The binder, a nanobody, covered a surface of strands and loops, with one helical contact, on a SpoVG family protein from the Microgenomates group (the sequence may represent a single domain). All structures and binding effects described here were computed, not observed.

Target sequence: MEMRDVKIKVFIKDKGNLIANANVSINTVLFSFVTIKGFQIWKSDRFNERLQEQVNITPPTKQTYGRYTPQVFFEDKNKWFELEQMVYDAFNTERQKGNSKPATEEVNIDDIPDNL

Starting nanobody: QVQLQESGGGLVQAGGSLRLSCAASGNLSSALFMGWYRQAPGKERELVAGIFRDDNIEYADSVKGRFTISRDNAKNTVYLQMNSLKPEDTAVYYCAVNIMIGYDYGDQEIYWGQGTQVTVSS

Here is the predicted structure of the unmutated complex.
């Protein structure tokens, strides 16, 4: 049985600038799946060119002495950008579930002209 | 660049009150934290109070219950209401803004105001 190397679970937030949290599980050689909790997806005034949206995605951080202290660090920046995209894709999928269903159910019309 | 303009320092008797203001200007789109540090003679600069971009507030233990930080987002201004002042609060108070300068969560730079003197007489 093949296992995916990365699993992402998104939790949508409806609180100000923090718009979601994510848990990221990575299949490691030494320890099998390791789950990192506390990835954050923020509204941003800055456009993220990689994601094509005004969002900022961060690994888990701790707030101490006026700074965000990284609790997880990715030494290869390009690998971080790959994971960032995966988190964004999972976030985008999860938020679209809420948008598509009400519109489909509220449009109880046969928009195919008359031959249905 | 960010510029910080502090005001409100001065001389006050113990038990008195002061209100500090810090207005920030420039590019604040990547601001992570805005607040106050202080430095007394012969001591290291220490955090007093500040607000993170998620609206979490941090206070030094020595000022909890006496100092209150607040923010006016329309003016990019933070205020420090200092009540029940003690001689031990005597210091230069510095406004600070922490800015994310790169793509990664570890790239942060602090910008400092020029400082305002607070002196609490016994």
């Amino acid at each position: 049985m093949e296992m995916r190397d990365v699993k992402i679970k998104v939790f949508i937030k409806d609180k100000g600038n923090l718009i979601a949290n994510a848990n990221v599980s990575i299949n490691t050689v030494l320890f099998s799946f390791v789950t990192i909790k506390g990835f954050q997806i923020w509204k941003s005034d800055r456009f993220n060119e990689r994601l094509q949206e005004q969002v900022n995605i961060t690994p888990p951080t701790k707030q101490t002495y006026g700074r965000y202290t990284p609790q997880v660090f990715f030494e290869d920046k390009n690998k971080w950008f790959e994971l960032e995209q995966m988190v964004y894709d999972a976030f985008n999928t999860e938020r679209q579930k809420g948008n598509s269903k009400p519109a489909t159910e509220e449009v109880n019309i046969d928009d195919i002209p008359d031959n249905l | 660049q960010v510029q910080l303009q502090e005001s409100g320092g001065g001389l006050v008797q113990a038990g008195g009150s002061l209100r500090l203001s810090c207005a920030a200007s420039g590019n604040l789109s990547s601001a992570l934290f805005m607040g106050w540090y202080r430095q007394a003679p012969g001591k290291e600069r220490e955090l007093v109070a500040g607000i993170f971009r998620d609206d979490n507030i941090e206070y030094a233990d020595s000022v909890k219950g006496r100092f209150t930080i607040s923010r006016d987002n329309a003016k990019n201004t933070v205020y420090l209401q200092m009540n029940s002042l003690k001689p031990e609060d005597t210091a230069v108070y510095y406004c600070a803004v922490n800015i994310m300068i790169g793509y990664d969560y570890g790239d942060q730079e602090i910008y400092w105001g020029q400082g305002t003197q607070v002196t609490v007489s016994s």

Residues were numbered sequentially along each chain, not by an antibody scheme. Replacements were always in the binder, and the starting nanobody served as the first lead.

## Step 1

The variant changing phenylalanine 52 to tryptophan (CDR2) and asparagine 98 to histidine (CDR3) was predicted to bind far worse than the current lead. It could not be placed reliably. Phe52 had rested against target Gln63, Gly66, Arg67 and Tyr68, and Asn98 had hydrogen-bonded to the target's Gly66 backbone. Larger side chains may have crowded this shared patch.

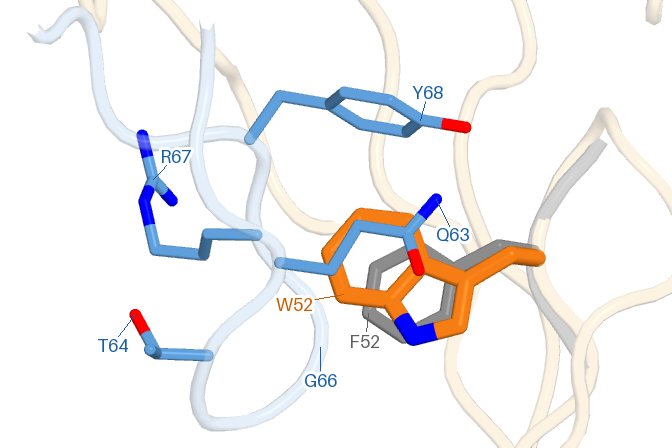
Phenylalanine 52 to tryptophan, overlaid on the earlier pose near target Gln63 and Tyr68 (old side chain gray, new orange, target blue). Dashes in these pictures mark polar contacts in a single prediction; some don't hold up in repeat predictions, and the text doesn't count them.

## Step 2

Computed against the current lead, changing phenylalanine 52 to asparagine and aspartate 54 to methionine, both in CDR2, was negative for binding. No dependable pose emerged. Asp54 had lain against target Trp42 and hydrogen-bonded to target Gln63. Methionine would bond poorly there, while asparagine offered less nonpolar surface than phenylalanine.

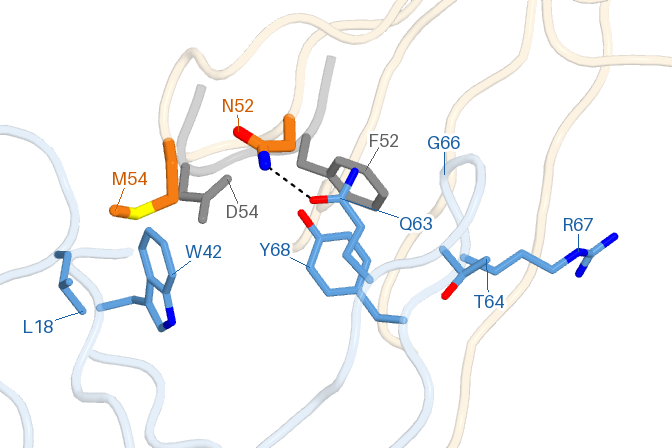
Phenylalanine 52 to asparagine and aspartate 54 to methionine, with target Trp42, Gln63 and Tyr68.

## Step 3

Following replacement of phenylalanine 33 by leucine (CDR1), glutamate 58 by methionine (CDR2) and tyrosine 105 by phenylalanine (CDR3), the modelled complex was much less stable. Its geometry was uncertain. Phe33 had covered target Gly66, Glu58 had hydrogen-bonded to the backbone of target Tyr65 and Gly66, and Tyr105 to that of target Phe74. The replacements removed both polar groups, but their effects could not be separated.

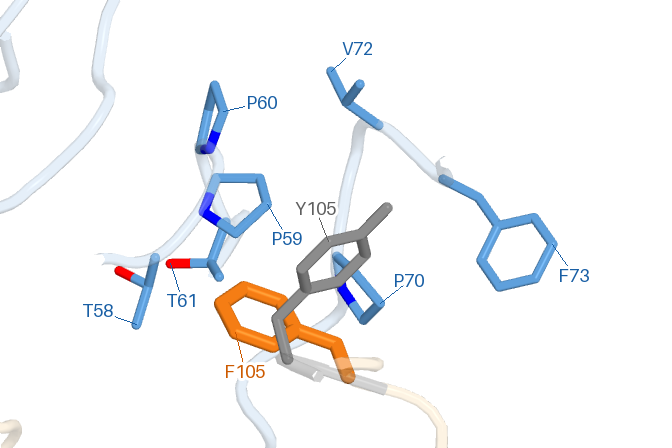
Tyrosine 105 to phenylalanine, near target Pro59 and Pro70.

## Step 4

Changing isoleucine 101 to lysine and tyrosine 105 to valine, both in CDR3, probably improved binding, according to the prediction. This variant became the lead. Tyr105 had contacted target Pro59, Pro70 and Phe74, whereas valine settled against target Thr58 and Tyr68. Lys101 only grazed target Arg46, where isoleucine had made no lasting contact. Binder Ser29 and Ser30 gained hydrogen bonds to target Asp45, and binder Arg53 reached target Tyr68, suggesting that a compact residue at 105 allowed closer seating.

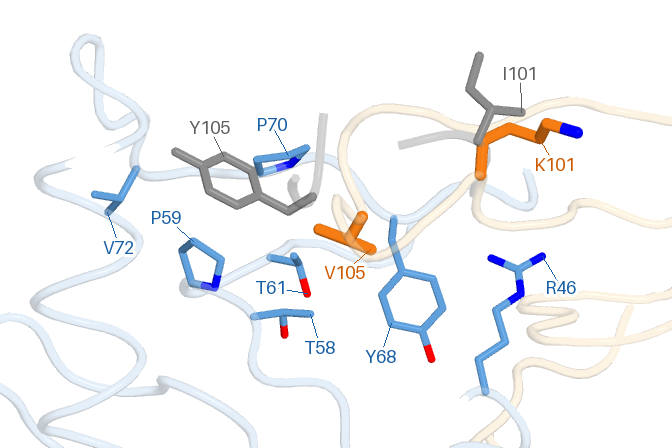
Tyrosine 105 to valine and isoleucine 101 to lysine, with target Arg46, Thr58 and Tyr68.

## Step 5

On changing serine 30 to tryptophan (CDR1), phenylalanine 52 to asparagine and asparagine 56 to leucine (CDR2), predicted affinity fell steeply relative to the current lead. The binder's position was unresolved. Tryptophan may have obstructed the bond from Ser30's backbone to target Asp45, leucine could not keep binder Asn56's hydrogen bond to target Gln63, and position 52 again lost nonpolar surface.

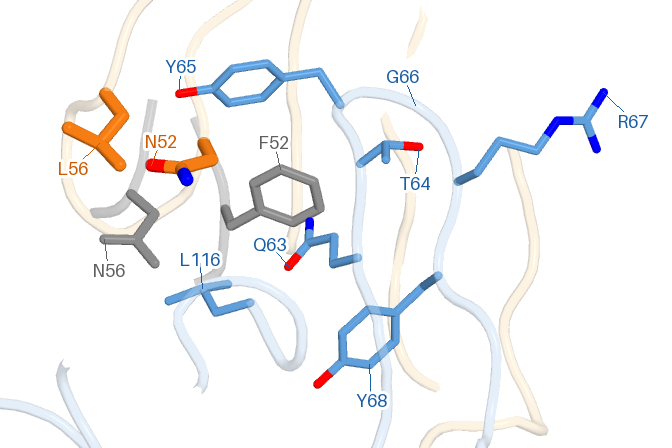
Phenylalanine 52 to asparagine and asparagine 56 to leucine, beside target Gln63 to Tyr68.

## Step 6

The variant changing methionine 100 to arginine and lysine 101 to arginine, in CDR3, was predicted to bind worse. Position 100 kept its backbone bond to target Arg46 and its contact with target Asn56, and Arg101 added a backbone bond to Arg46. However, Arg100 brought positive charge close to that same arginine, a plausible source of repulsion. Binder Ser30 and Arg53 also lost contacts, although the latter gained target Asn17.

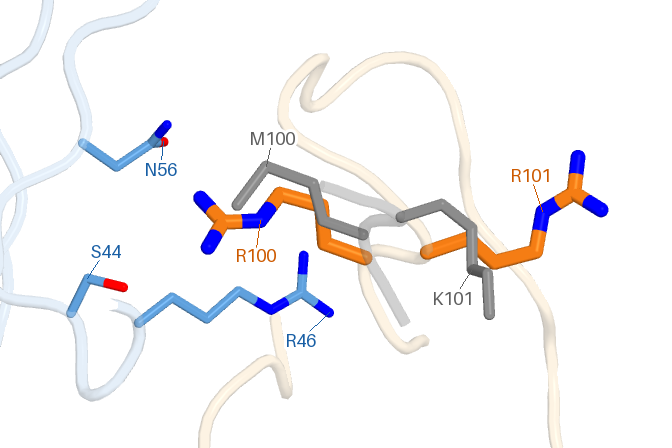
Methionine 100 to arginine and lysine 101 to arginine, with target Arg46 and Asn56.

## Step 7

Computed against the current lead, changing leucine 32 to aspartate (CDR1) and isoleucine 110 to proline (CDR3) was strongly negative for binding. No trustworthy complex resulted. Leu32 had leaned on target Tyr68, whose ring would be a poor partner for a carboxylate. Ile110 had only brushed target Arg67, but proline may have distorted the loop.

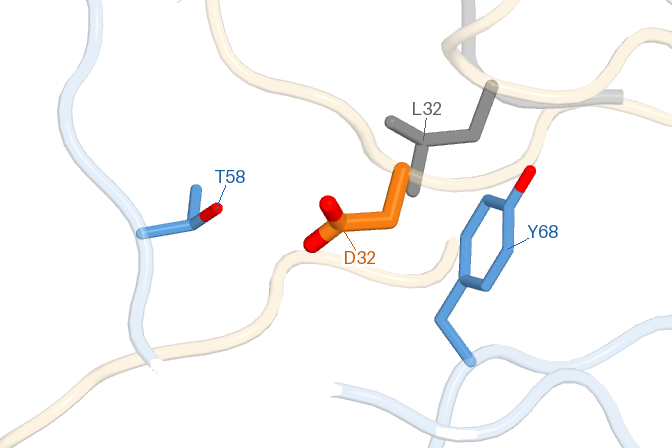
Leucine 32 to aspartate, near target Thr58 and Tyr68.

## Step 8

Following replacement of serine 30 by glycine and isoleucine 110 by methionine, the modelled complex was more stable. It became the current lead. Gly30 retained the backbone bond to target Asp45, which needed no side chain, and binder Ser29 gained a hydrogen bond to target Arg46. Met110 lay against target Arg67 more fully than isoleucine had, probably through its longer reach.

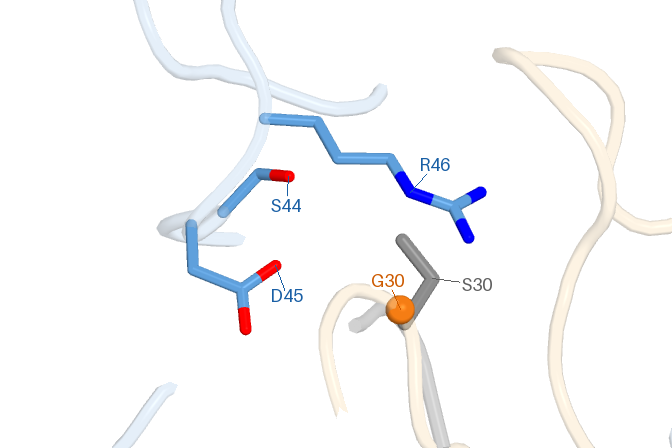
Serine 30 to glycine, beside target Ser44, Asp45 and Arg46.

## Step 9

Changing aspartate 54 to tyrosine (CDR2) and glutamine 108 to glycine (CDR3) probably impaired binding severely, by the calculation. The pose was indeterminate. Gln108 had both rested on target Tyr68 and hydrogen-bonded to its backbone, and glycine left no side chain for this. Tyrosine may also have been too bulky for Asp54's place beside target Trp42 and Gln63.

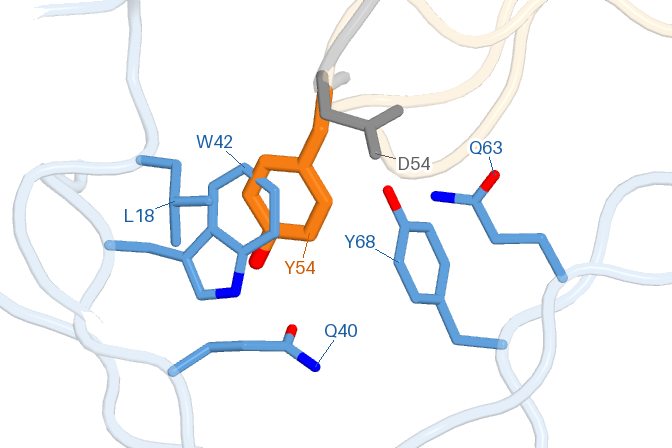
Aspartate 54 to tyrosine, overlaid on the earlier pose near target Trp42 and Gln63.

## Step 10

On changing glycine 106 to asparagine and methionine 110 to valine, in CDR3, predicted affinity fell. Asn106 met target Pro70 more fully than glycine had, and binder Val105 gained target Thr61, but Val110 scarcely reached target Arg67. As with isoleucine, a shorter, branched side chain seemed less suited to position 110.

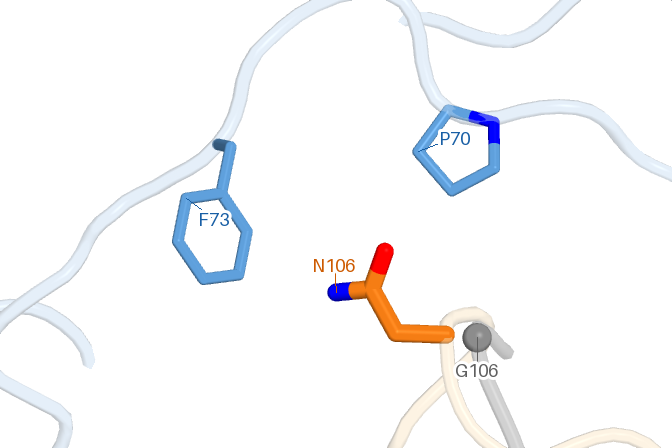
Glycine 106 to asparagine, near target Pro70 and Phe73.

## Step 11

The variant changing isoleucine 99 to aspartate and lysine 101 to aspartate, in CDR3, was predicted to bind far worse. It found no reliable placement. Both original residues had only skimmed target Arg46, which might have been expected to welcome acidic partners. The contacts did not explain the loss.

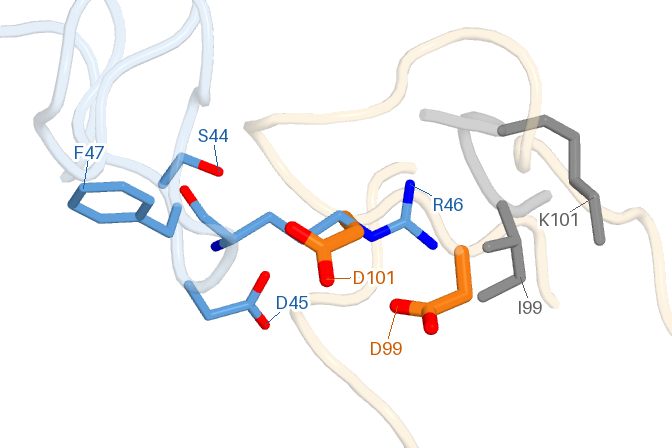
Isoleucine 99 to aspartate and lysine 101 to aspartate, overlaid on the earlier pose near target Asp45 and Arg46.

## Step 12

Computed against the current lead, changing phenylalanine 52 to tyrosine and asparagine 56 to glycine was essentially flat for binding. The lead was kept. Tyr52 lost target Arg67 but hydrogen-bonded to the backbone of target Thr64, Tyr65 and Gly66. Losses may have offset this: binder Gly56 and Asp54 no longer bonded to target Gln63, Glu58 released target Gly66, and Arg53 left target Tyr68.

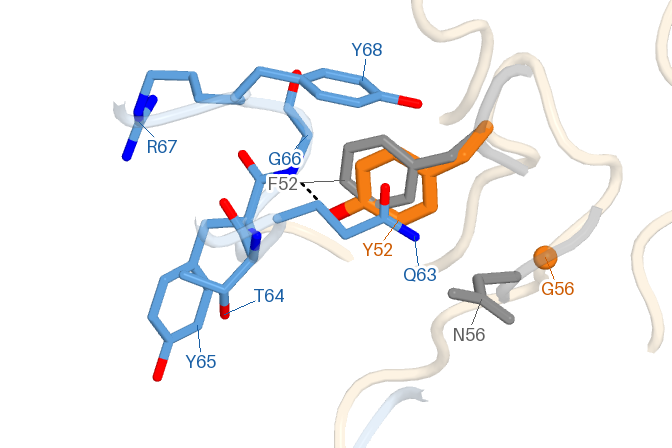
Phenylalanine 52 to tyrosine and asparagine 56 to glycine, beside target Gln63 to Tyr68.

## Step 13

Following replacement of phenylalanine 52 by tyrosine and lysine 101 by leucine, the modelled complex was about equally stable. The lead again stood. Tyr52 made the same backbone bonds, and binder Glu58 again lost its bond to target Gly66, suggesting that the two competed. Leu101, like lysine, made only glancing contact with target Arg46, so positive charge there appeared dispensable.

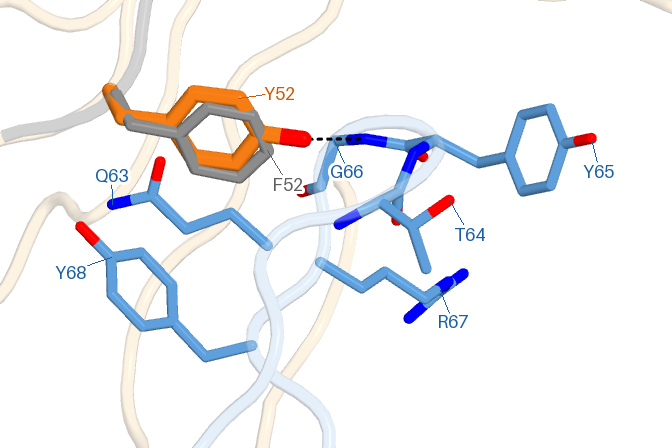
Phenylalanine 52 to tyrosine, with target Thr64, Tyr65 and Gly66.

## Step 14

Changing leucine 32 to valine (CDR1), arginine 53 to asparagine and aspartate 54 to glutamine (CDR2) probably impaired binding greatly, as modelled. The binder shifted. Val32 and Asn53 touched target Trp42 and formed backbone bonds to target Tyr68, but position 53 lost its hydrogen bond to target Asn56. Gln54 left target Trp42 and Gln63 for target Leu18. Binder Ser29 lost its bonds to target Asp45 and Arg46, and scattered new contacts apparently did not compensate.

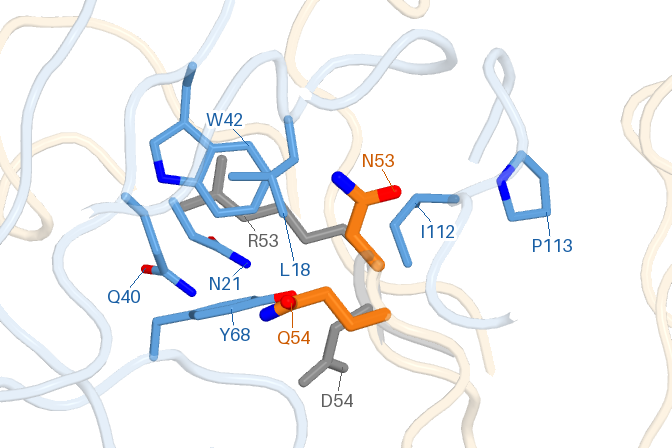
Arginine 53 to asparagine and aspartate 54 to glutamine, with the old binder overlaid on the new pose near target Leu18, Trp42 and Tyr68.

## Step 15

On changing aspartate 54 to phenylalanine and methionine 100 to glutamine, predicted affinity fell sharply. No credible pose was obtained. A large residue again replaced Asp54 beside target Trp42, while glutamine may have fitted against target Asn56 less well than nonpolar methionine.

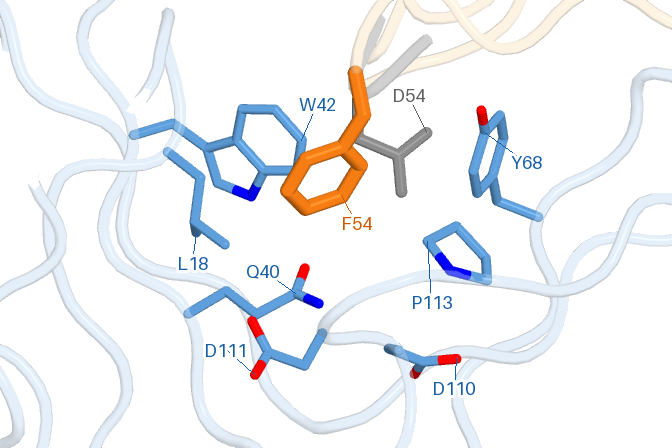
Aspartate 54 to phenylalanine, near target Leu18, Trp42 and Tyr68.

## Step 16

The variant changing phenylalanine 33 to threonine (CDR1) and arginine 53 to glycine (CDR2) was predicted to bind far worse. Its placement was doubtful. Phe33 had covered target Gly66, while Arg53 had lain against target Trp42 and Tyr68 and hydrogen-bonded to target Asn56. Both smaller residues probably left gaps.

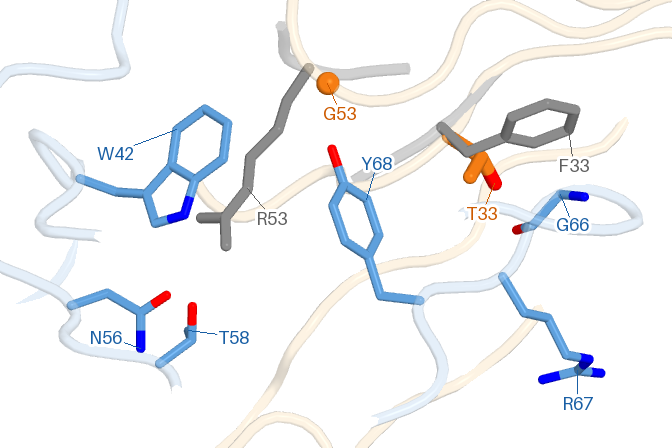
Phenylalanine 33 to threonine and arginine 53 to glycine, overlaid on the earlier pose near target Trp42, Gly66 and Tyr68.

## Step 17

Computed against the current lead, changing arginine 53 to methionine and glutamine 108 to isoleucine was strongly negative for binding. The complex was poorly defined. Both original residues had combined contact with target Tyr68 and hydrogen bonding, to target Asn56 and the Tyr68 backbone respectively. Nonpolar substitutes could presumably supply only the packing.

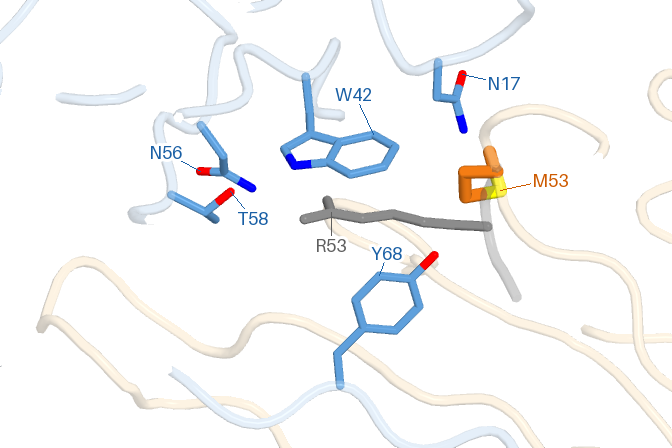
Arginine 53 to methionine, with target Trp42, Asn56 and Tyr68.

## Step 18

Following three CDR3 replacements, asparagine 98 to glutamate, glycine 102 to glutamine and glycine 106 to phenylalanine, the modelled complex was less stable. Glu98 traded the bond to target Gly66 for one to target Tyr68 and a salt bridge with target Arg67, and Phe106 covered target Pro59 and Pro70. However, Gln102 lost glycine's backbone bond to target Arg46, and binder Val105 and Gln108 lost their packing against target Tyr68. The added bulk may have displaced the loop.

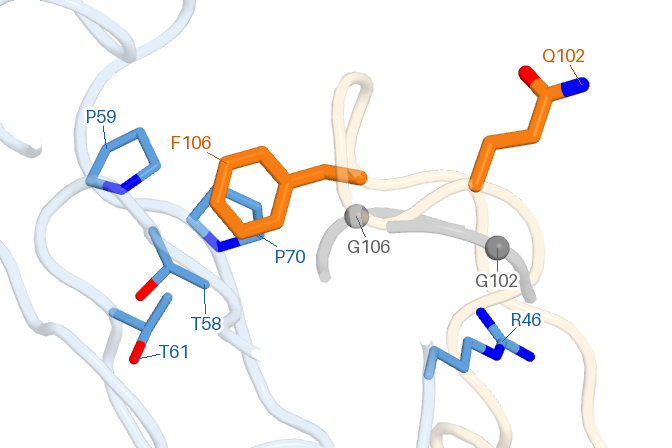
Glycine 106 to phenylalanine and glycine 102 to glutamine, with target Arg46, Pro59 and Pro70.

## Step 19

Changing phenylalanine 52 to leucine (CDR2), isoleucine 99 to glutamine and tyrosine 103 to histidine (CDR3) probably improved binding, according to the prediction. This variant took the lead. Leu52 retained only target Gln63, and Gln99 remained marginal beside target Arg46. His103 kept target Asn48 and a backbone bond to target Asn56 but lost target Phe47. Binder Ser29 lost its bond to target Asp45, and binder Asp54 and Asn56 lost theirs to target Gln63. Meanwhile, binder Leu32 and Arg53 gained backbone bonds to target Tyr68, and Val105 reached target Pro70. Smaller side chains may have allowed a closer fit, although no single replacement could be credited.

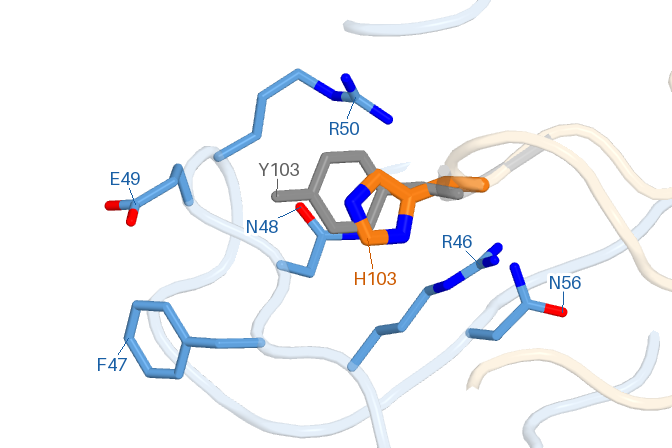
Tyrosine 103 to histidine, near target Phe47, Asn48 and Asn56.

## The final design and the target's preferences

The step 19 variant was the best overall, with a confidently modelled interface and predicted binding far better than at the start. It carried Lys101 and Val105 from step 4, Gly30 and Met110 from step 8, and Leu52, Gln99 and His103.

Final nanobody: QVQLQESGGGLVQAGGSLRLSCAASGNLSGALFMGWYRQAPGKERELVAGILRDDNIEYADSVKGRFTISRDNAKNTVYLQMNSLKPEDTAVYYCAVNQMKGHDVGDQEMYWGQGTQVTVSS

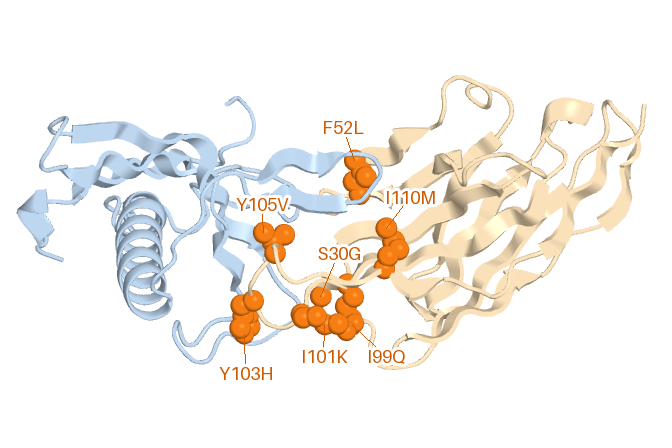
The final complex, with the target pale blue, the binder pale orange and side chains differing from the start as orange spheres.

Because replacements came in groups, individual preferences remained inferences. The predictions favored surrounding target Tyr68 with nonpolar Leu32, compact Val105, and Arg53 and Gln108, which could both pack and hydrogen-bond. Along target Tyr65 to Arg67, they favored framework Tyr37 and Leu47, aromatic Phe33, small polar Asn98 and long, flexible Met110. Position 52 accepted leucine, phenylalanine or tyrosine, with leucine in the best design.

Target Asp45 and Arg46 were held largely through the binder's backbone, at Ser29, Gly30, Met100 and Gly102. Short Asp54 sat beside target Trp42, and Asp104 formed a salt bridge with target Lys77. The predictions disfavored variants with tryptophan or asparagine at 52, larger residues at 54, charge at 32 or 100, paired aspartates at 99 and 101, or the loss of Phe33, Arg53 or Gln108.